# Shaping a minibinder for MraZ

The target is MraZ, a transcriptional regulator from Bacillota.

Target sequence: MEESGDNSMFIGEYQHNIDTKGRIIVPAKFREELGEAMIVTRWLDGCLALYTLEQWQQVYENLKKLPSTKREVRMYTHMIMSKAAECDLDSQGRIRIPAHLTQEAKLTKNCVVVGVSDHVEIWDQTRWTDYCEAASENFEEIAESLTEFF

The binder is a 77-residue protein with three helices.

Starting sequence: QLSPRERKIKSFARWFKREIKELMAKRKRTGSEEVSRELGRFLAQFLRFLAPAYLFYQARLASRGEEDENFLAWLFQ

Structure prediction before any mutation:
């Protein structure tokens, strides 16, 4: 695959339901890059993050490089590491999310799977909609901060 | 700076830069609520991206013994 297509980036959002056993479809567009085995964990702002095993190792290594004497770093590391679970794609392209993580993210039946460049996030639909509305409502302030680099 | 992870981070930032410029112009031209919602979704995705990108940036500085407080300048190089 040629580099010009940026095929290694996770982009887009997909609406999928999670079933009562915690199974949710991984969008077909994301499966090639994610591979068959993944790490799912609690993430910022009340969602879950999906990482490849390689990306997860990178997250771990990056956290080790941060000053461990800071309380915030220790709390952040503990939150992410203590909740992490391995999950695998099944033959239907689904993963099974452990109950403790669906509870942490307050997932209800309707979820959104969102590409975020280097990883994938799973959100409750209502919470994602609220997050996007907040971004839209603060657009001018956010865009001005960013566009000084355009 | 040449690591696969760094290239992916900066490639996404360049993609965002192109997309937001086009959407900002379209919103200004049309006033469309649909365009505003699309802009909100792009901004939301970018905001989600900034946290792990910042973690990578900070870890990189620490491993090299560097002080640099201009993350956004680095990101959009």

The site on MraZ centres on strands bearing Val114, Glu121 and Trp123, beside loops holding Met9, Asp45 and Ser117. One flanking helix carries Asn62 and Lys65, while a helical stretch from Trp128 leads to Phe149 and Phe150 at the chain's end. Every structure and binding effect here, however believable, is computed and not measured.

Each mutant is built on the running best and compared with it.

## The central strands and their flanks

Problem 1. How does the starting design fare with F12M in helix 1 and Q45R and R48K in helix 2?

Solution. It ranks lower. Originally, binder Phe12 rests on target Met9, Ile11 and Ser117, Gln45 on Val114, and Arg48 forms salt bridges with Asp45 and Glu121. The mutant cannot be placed reliably, so its contacts offer no explanation.

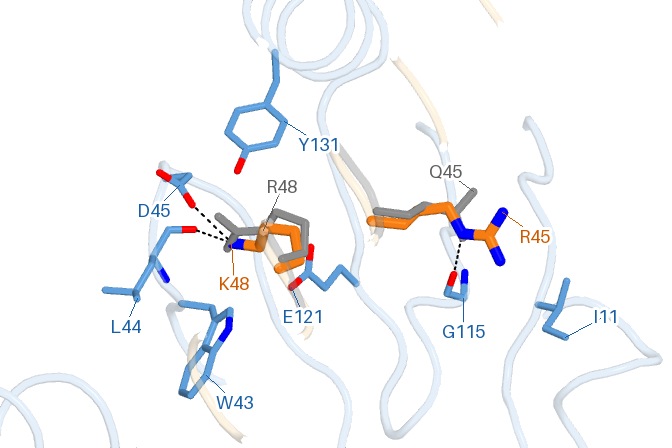
R48K and Q45R near target Asp45, Gly115 and Glu121, with old side chains gray, new ones orange and target residues blue. Here and below, any dashes link polar atoms that lie close in one sampled model; some don't hold up in repeat predictions, and the text doesn't count them.

Problem 2. What follows from L47Q and L55A in helix 2, with N70S in a loop?

Solution. Predicted binding is reduced. Binder Leu55 lies against target Leu63 and Leu66, whereas alanine only grazes Leu66, a plausible cost. Gln47 brushes target Tyr131, Ala135 and Ile142 as leucine did, and Ser70 gives up a faint touch on Phe149.

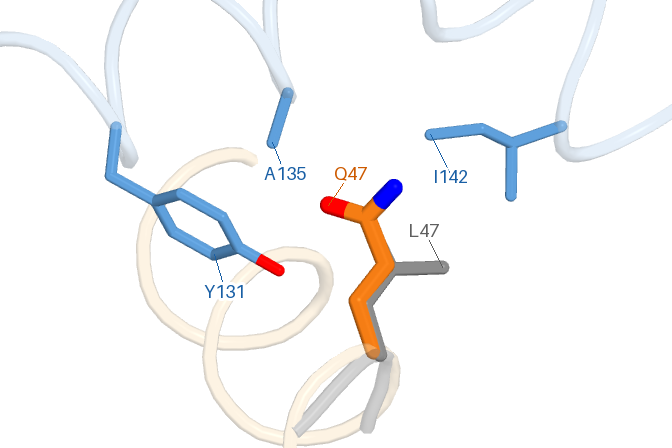
L47Q beside target Tyr131, Ala135 and Ile142.

Problem 3. What do K21R in helix 1 and Q45M in helix 2 do?

Solution. The mutant comes out ahead in the prediction and becomes the running best. Binder Met45 keeps glutamine's contact with target Val114 and adds Trp128; a flexible, nonpolar chain probably suits these hydrophobic neighbours. Arg21 also settles onto target Phe150, which lysine hardly reached, so either mutation may contribute.

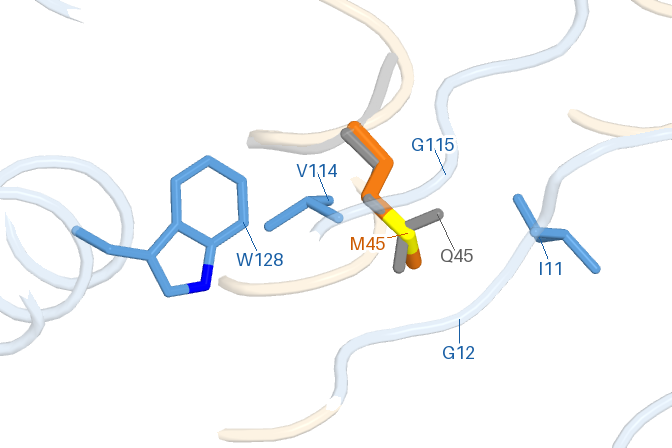
Q45M near target Val114 and Trp128.

Problem 4. How do I20V in helix 1 and L72A and F76W in helix 3 compare?

Solution. They rank lower. Binder Val20 leaves target Phe150, and Ala72 retains only a trace of leucine's packing on Leu146 and Phe149. Trp76 spreads from Phe149 across all these target residues, but apparently cannot make up for the shortened side chains.

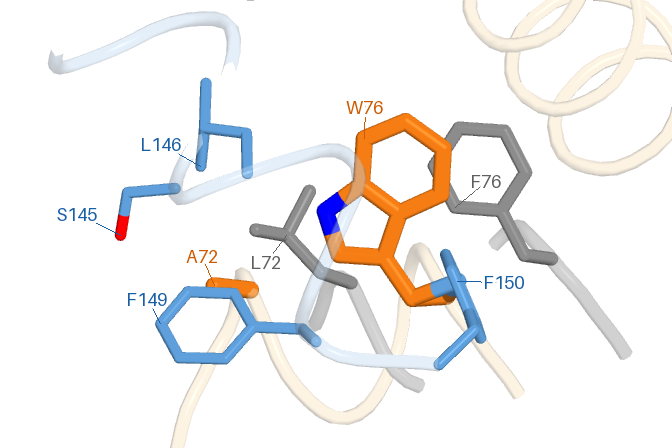
F76W and L72A by target Leu146, Phe149 and Phe150.

Problem 5. What is the effect of R5T and F12A in helix 1, with F46V in helix 2?

Solution. The set is predicted to be harmful. Binder Thr5 loses arginine's salt bridge to target Asp118. Ala12 scarcely reaches Met9 and Ser117, and Val46 only skims Leu146, where phenylalanine covered Leu146 and Phe150. Removing the rings probably leaves hydrophobic surface poorly covered.

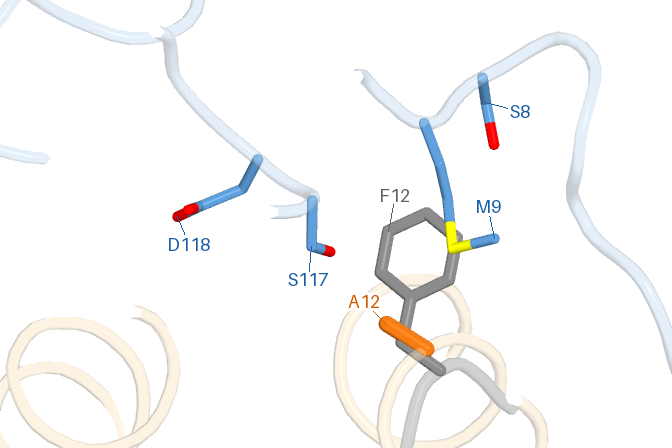
F12A near target Met9, Ser117 and Asp118.

Problem 6. What happens with K8Q in helix 1 and P52S and S63D in helix 2?

Solution. Predicted binding is improved, and all three are carried forward. Binder Gln8 replaces a glancing contact on target Ser8 with a hydrogen bond to the Gly5 backbone. Ser52 hydrogen-bonds to target Asp118, where proline merely packed, and may steady its helix. Asp63 turns a slight touch on target Lys65 into a salt bridge. Their shares cannot be separated.

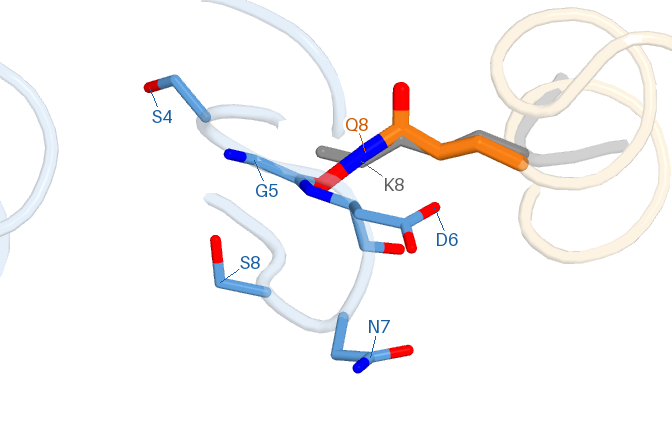
K8Q beside target Gly5, Asp6 and Ser8.

## The pocket around target Glu121 and the outer edges

Problem 7. How does R48V in helix 2 fare with F76W in helix 3?

Solution. The mutant is far less likely to bind, by the model. Binder Arg48 pairs with target Asp45 and Glu121, hydrogen-bonds to Tyr131 and the Leu44 backbone, and lies against Trp123 and Trp128. Short, uncharged valine keeps only packing on Val116 and Glu121, probably leaving the acids without a partner. Binder position 76 shifts from target Phe149 to Phe150.

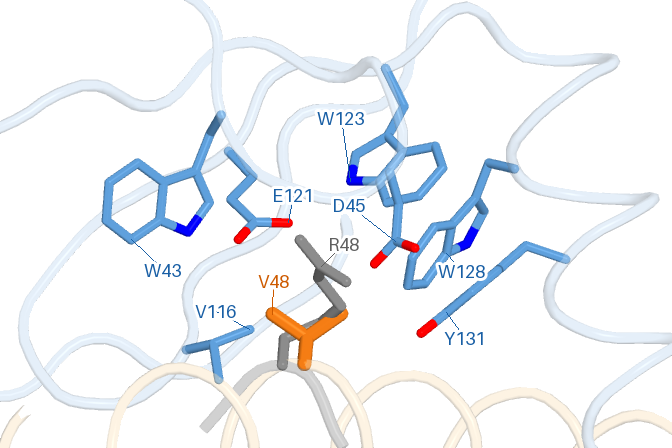
R48V among target Asp45, Val116, Glu121 and Tyr131.

Problem 8. What about R48K in helix 2 with L72F in helix 3?

Solution. This pair ranks lower. Binder Lys48 preserves the salt bridges but loses the hydrogen bond to target Tyr131 and the packing on Trp128, suggesting that arginine's broad, flat tip matters beyond its charge. Binder Phe72 also drops leucine's contact with target Leu146, so lysine may not be solely responsible.

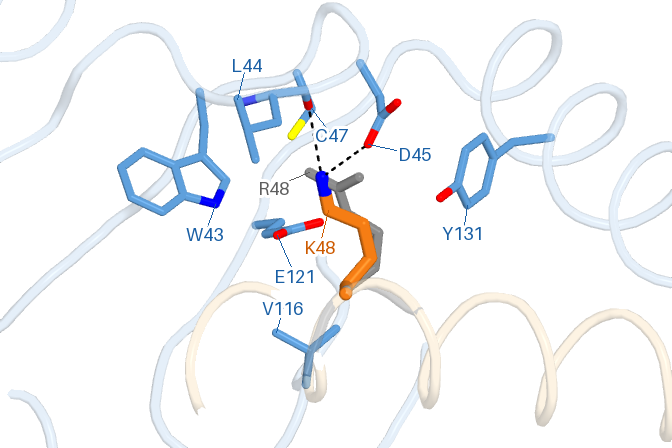
R48K among target Leu44, Asp45, Glu121 and Tyr131.

Problem 9. What comes of K17H in helix 1 and A59S in helix 2?

Solution. Predicted binding is essentially unchanged, and the running best stays. Binder His17 trades lysine's hydrogen bond to the target Phe149 backbone for bonds to the Leu146 and Thr147 backbones. Ser59 adds one to target Asn62. Contacts on target Phe139 are reshuffled, and gains and losses seem to cancel.

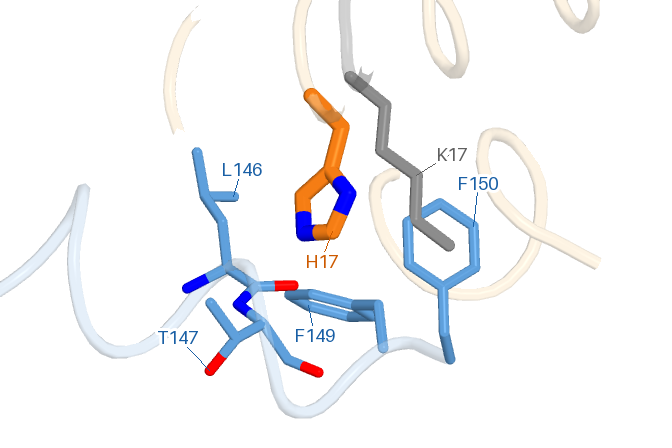
K17H near target Leu146, Thr147, Phe149 and Phe150.

Problem 10. How do M45Q and D63A, both in helix 2, affect the design?

Solution. It comes out behind in the prediction. Binder Gln45 keeps target Trp128 but lets go of Val114 and Val116, while Ala63 cannot form aspartate's salt bridge to Lys65. This agrees with the earlier gains at both positions, without showing which matters more.

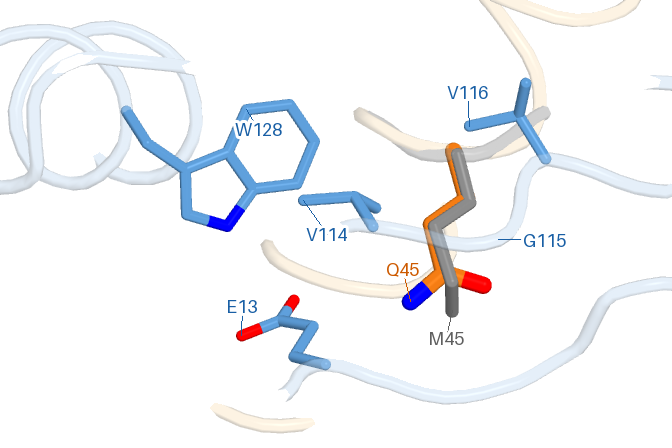
M45Q by target Val114, Val116 and Trp128.

Problem 11. What results from F16A, A59Q and L72V, one in each helix?

Solution. Predicted binding is greatly reduced. Binder Ala16 loses phenylalanine's contact with target Ser117, Val72 loses Leu146, and Met45 slips off Val114 and Trp128. Gln59 meets target Asn62 and Lys65 just as alanine did. The smaller hydrophobic residues may weaken the binder's own core as well as the interface.

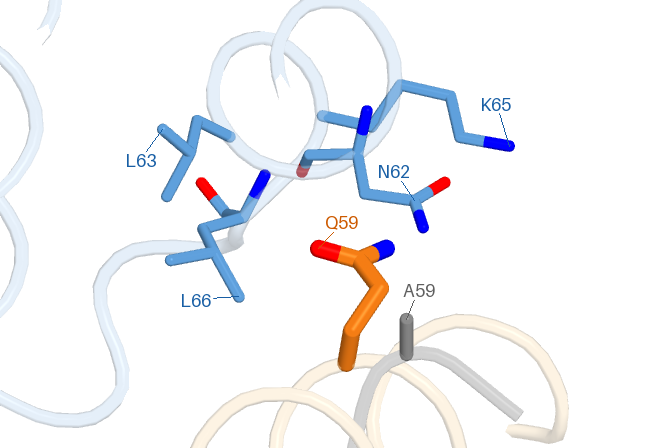
A59Q beside target Asn62 and Lys65.

## The face along target Trp128 to Phe150 and nearby loops

Problem 12. What do R5K in helix 1 and G40A and A62V in helix 2 bring?

Solution. The mutant is more likely to bind, by the model, and becomes the running best. Binder Ala40 packs against target Cys132, which glycine only brushed, and alanine generally favors a helix. That may outweigh Lys5 losing the salt bridge to target Asp118. Val62, like alanine, hardly meets target Lys65.

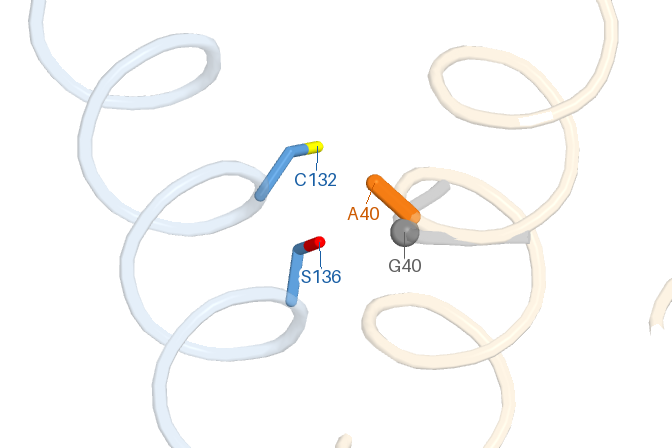
G40A near target Cys132 and Ser136.

Problem 13. How does helix 2 respond to F46Y, R48V and S52T?

Solution. The mutant ranks far lower. Binder Val48 again forfeits arginine's salt bridges and hydrogen bonds, the likeliest cause. Thr52 touches target His119 instead of bonding to Asp118, and position 46 moves from target Phe150 to Leu146.

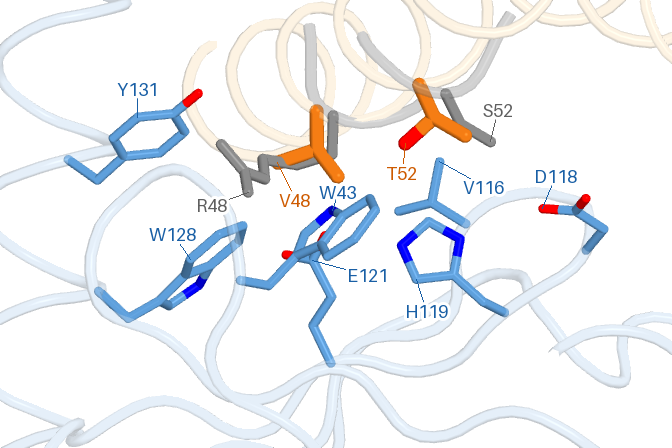
R48V and S52T near target Asp118, His119, Glu121 and Tyr131.

Problem 14. What is the outcome of A44F in helix 2 with L72M in helix 3?

Solution. They are predicted to be very harmful. Binder Ala44 nestles against target Trp128, Tyr131 and Cys132. Phenylalanine leaves Cys132 and reaches Trp123, while binder Arg48 loses Trp128 and its bond to Tyr131, suggesting that the ring crowds it. Met72 also loses target Leu146.

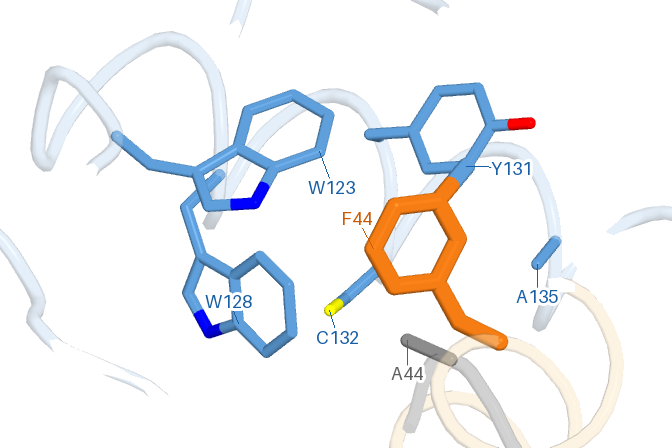
A44F among target Trp123, Trp128, Tyr131 and Cys132.

Problem 15. Where do R48L, L55Y and F56I, all in helix 2, leave the design?

Solution. It comes out far behind in the prediction. Binder Leu55 had packed on target Asn62, Leu63 and Leu66, with Phe56 grazing Asn62. No dependable arrangement emerges for the mutant, so its contacts are unknown, though leucine at 48 cannot supply arginine's charge.

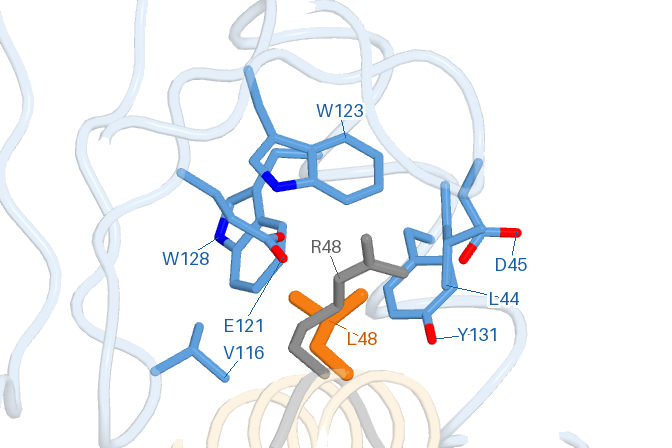
R48L near target Asp45, Glu121 and Trp123.

Problem 16. How do F12N in helix 1 and A40W and F46I in helix 2 perform?

Solution. Predicted binding is reduced. Binder Asn12 keeps target Met9 and hydrogen-bonds to Ser117, but loses the ring's packing on Ser117 and Asp118. Trp40 leaves target Cys132 for Ser136, perhaps too bulky for alanine's spot, and Ile46 exchanges Phe150 for Leu146.

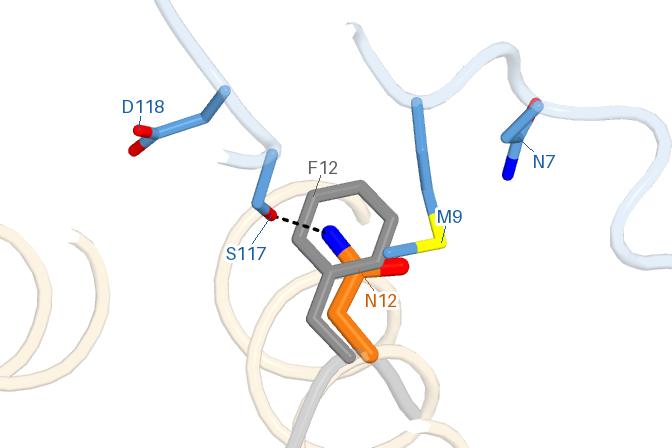
F12N beside target Met9, Ser117 and Asp118.

Problem 17. What follows from I20V in helix 1, with F46E and D63E in helix 2?

Solution. The mutant ranks lower. The binder shifts on the target, and its Glu46 abandons Phe150, merely skimming Ile11 and Gly115; a charge probably fits badly in these nonpolar surroundings. Binder Val20 still meets target Phe150, and Glu63 keeps the salt bridge to Lys65.

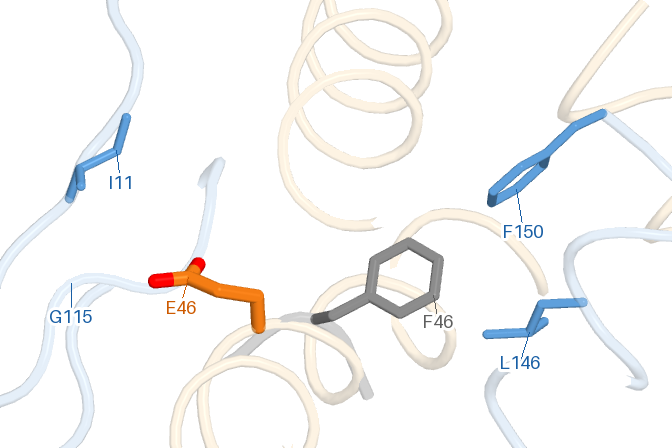
F46E with target Ile11, Gly115, Leu146 and Phe150.

Problem 18. What do R7Y, A44F and F76Y, one in each helix, do together?

Solution. The mutant is much less likely to bind, by the model. Binder position 7 stays off the target, and position 76 stays on Phe149. Phe44 again reaches target Trp123, while binder Arg48 loses packing on Asp45, Trp123 and Trp128. The repeat supports crowding as the explanation.

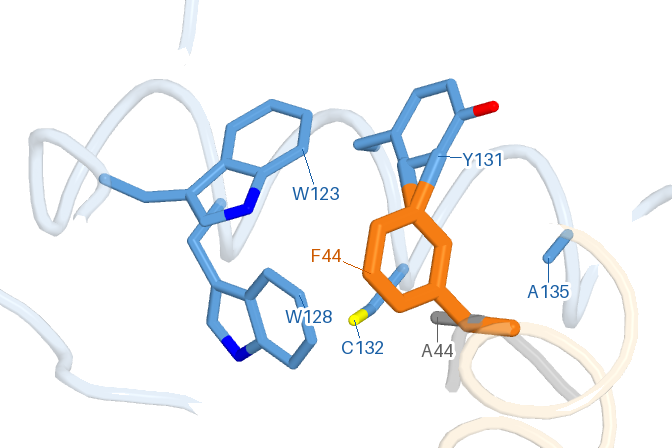
A44F near target Trp123, Trp128 and Tyr131.

Problem 19. How do M24E in helix 1, S32N in a loop and Q58R in helix 2 fare?

Solution. They are predicted to be helpful and are kept. Binder Gln58 only grazed target Leu66, but the longer arginine packs on Phe150 and hydrogen-bonds to its backbone. Binder Leu47 settles against target Tyr131, Phe139 and Ile142, while Lys17 releases Phe149 and Phe150. Positions 24 and 32 have no lasting target contact before or after, though they could act indirectly.

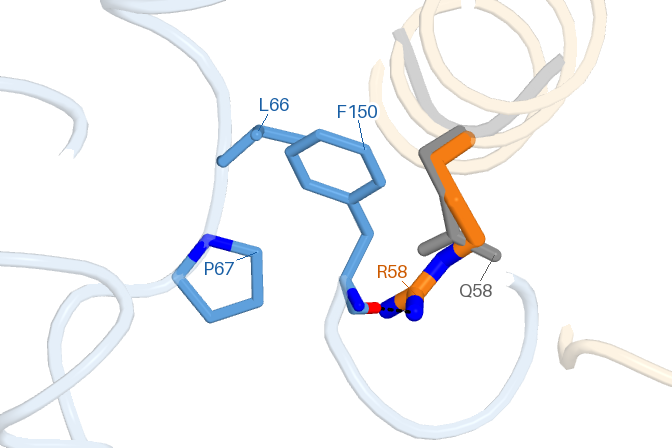
Q58R by target Leu66, Pro67 and Phe150.

## The whole interface

That mutant is the overall best. It ranks far higher than the start, with a confidently predicted interface, and carries R5K, K8Q, K21R, M24E, S32N, G40A, Q45M, P52S, Q58R, A62V and S63D.

Final sequence: QLSPKERQIKSFARWFKREIRELEAKRKRTGNEEVSRELARFLAMFLRFLASAYLFYRARLVDRGEEDENFLAWLFQ

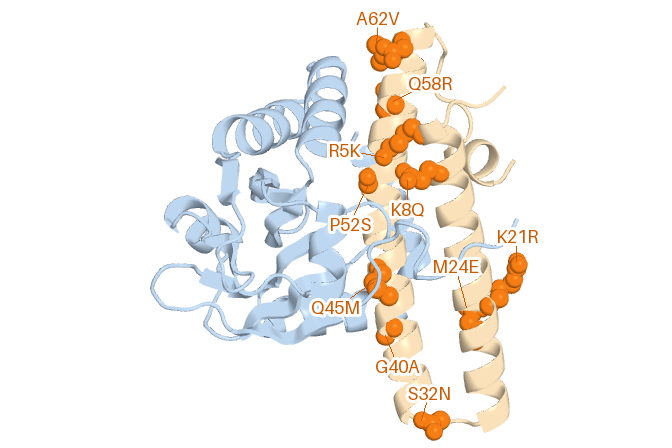
The final complex, with the target pale blue, the binder pale orange and side chains that differ from the start as orange spheres.

Because mutations came in groups, each position's role is an inference. The predictions favor an interface carried by binder helix 2, with Arg48 between target Asp45, Glu121 and the surrounding aromatic rings. Nearby, they favor small alanines at binder positions 40 and 44 against target Cys132, and methionine at 45 over Val114, Val116 and Trp128.

Around this centre, the favored binder residues are hydrophobic: Phe12 and Phe16 by target Ser117, Phe46 and Leu47 by Phe139, and Leu55 on Leu63 and Leu66. At the rim, the predictions favor polar partners, with binder Ser52 bonding to target Asp118, Arg58 to the Phe150 backbone and Asp63 to Lys65.

They argue against replacing binder Arg48, even with lysine, placing bulky rings at 40 or 44, or giving up Phe12, Phe46 or Leu72, since every mutant that does so ranks lower.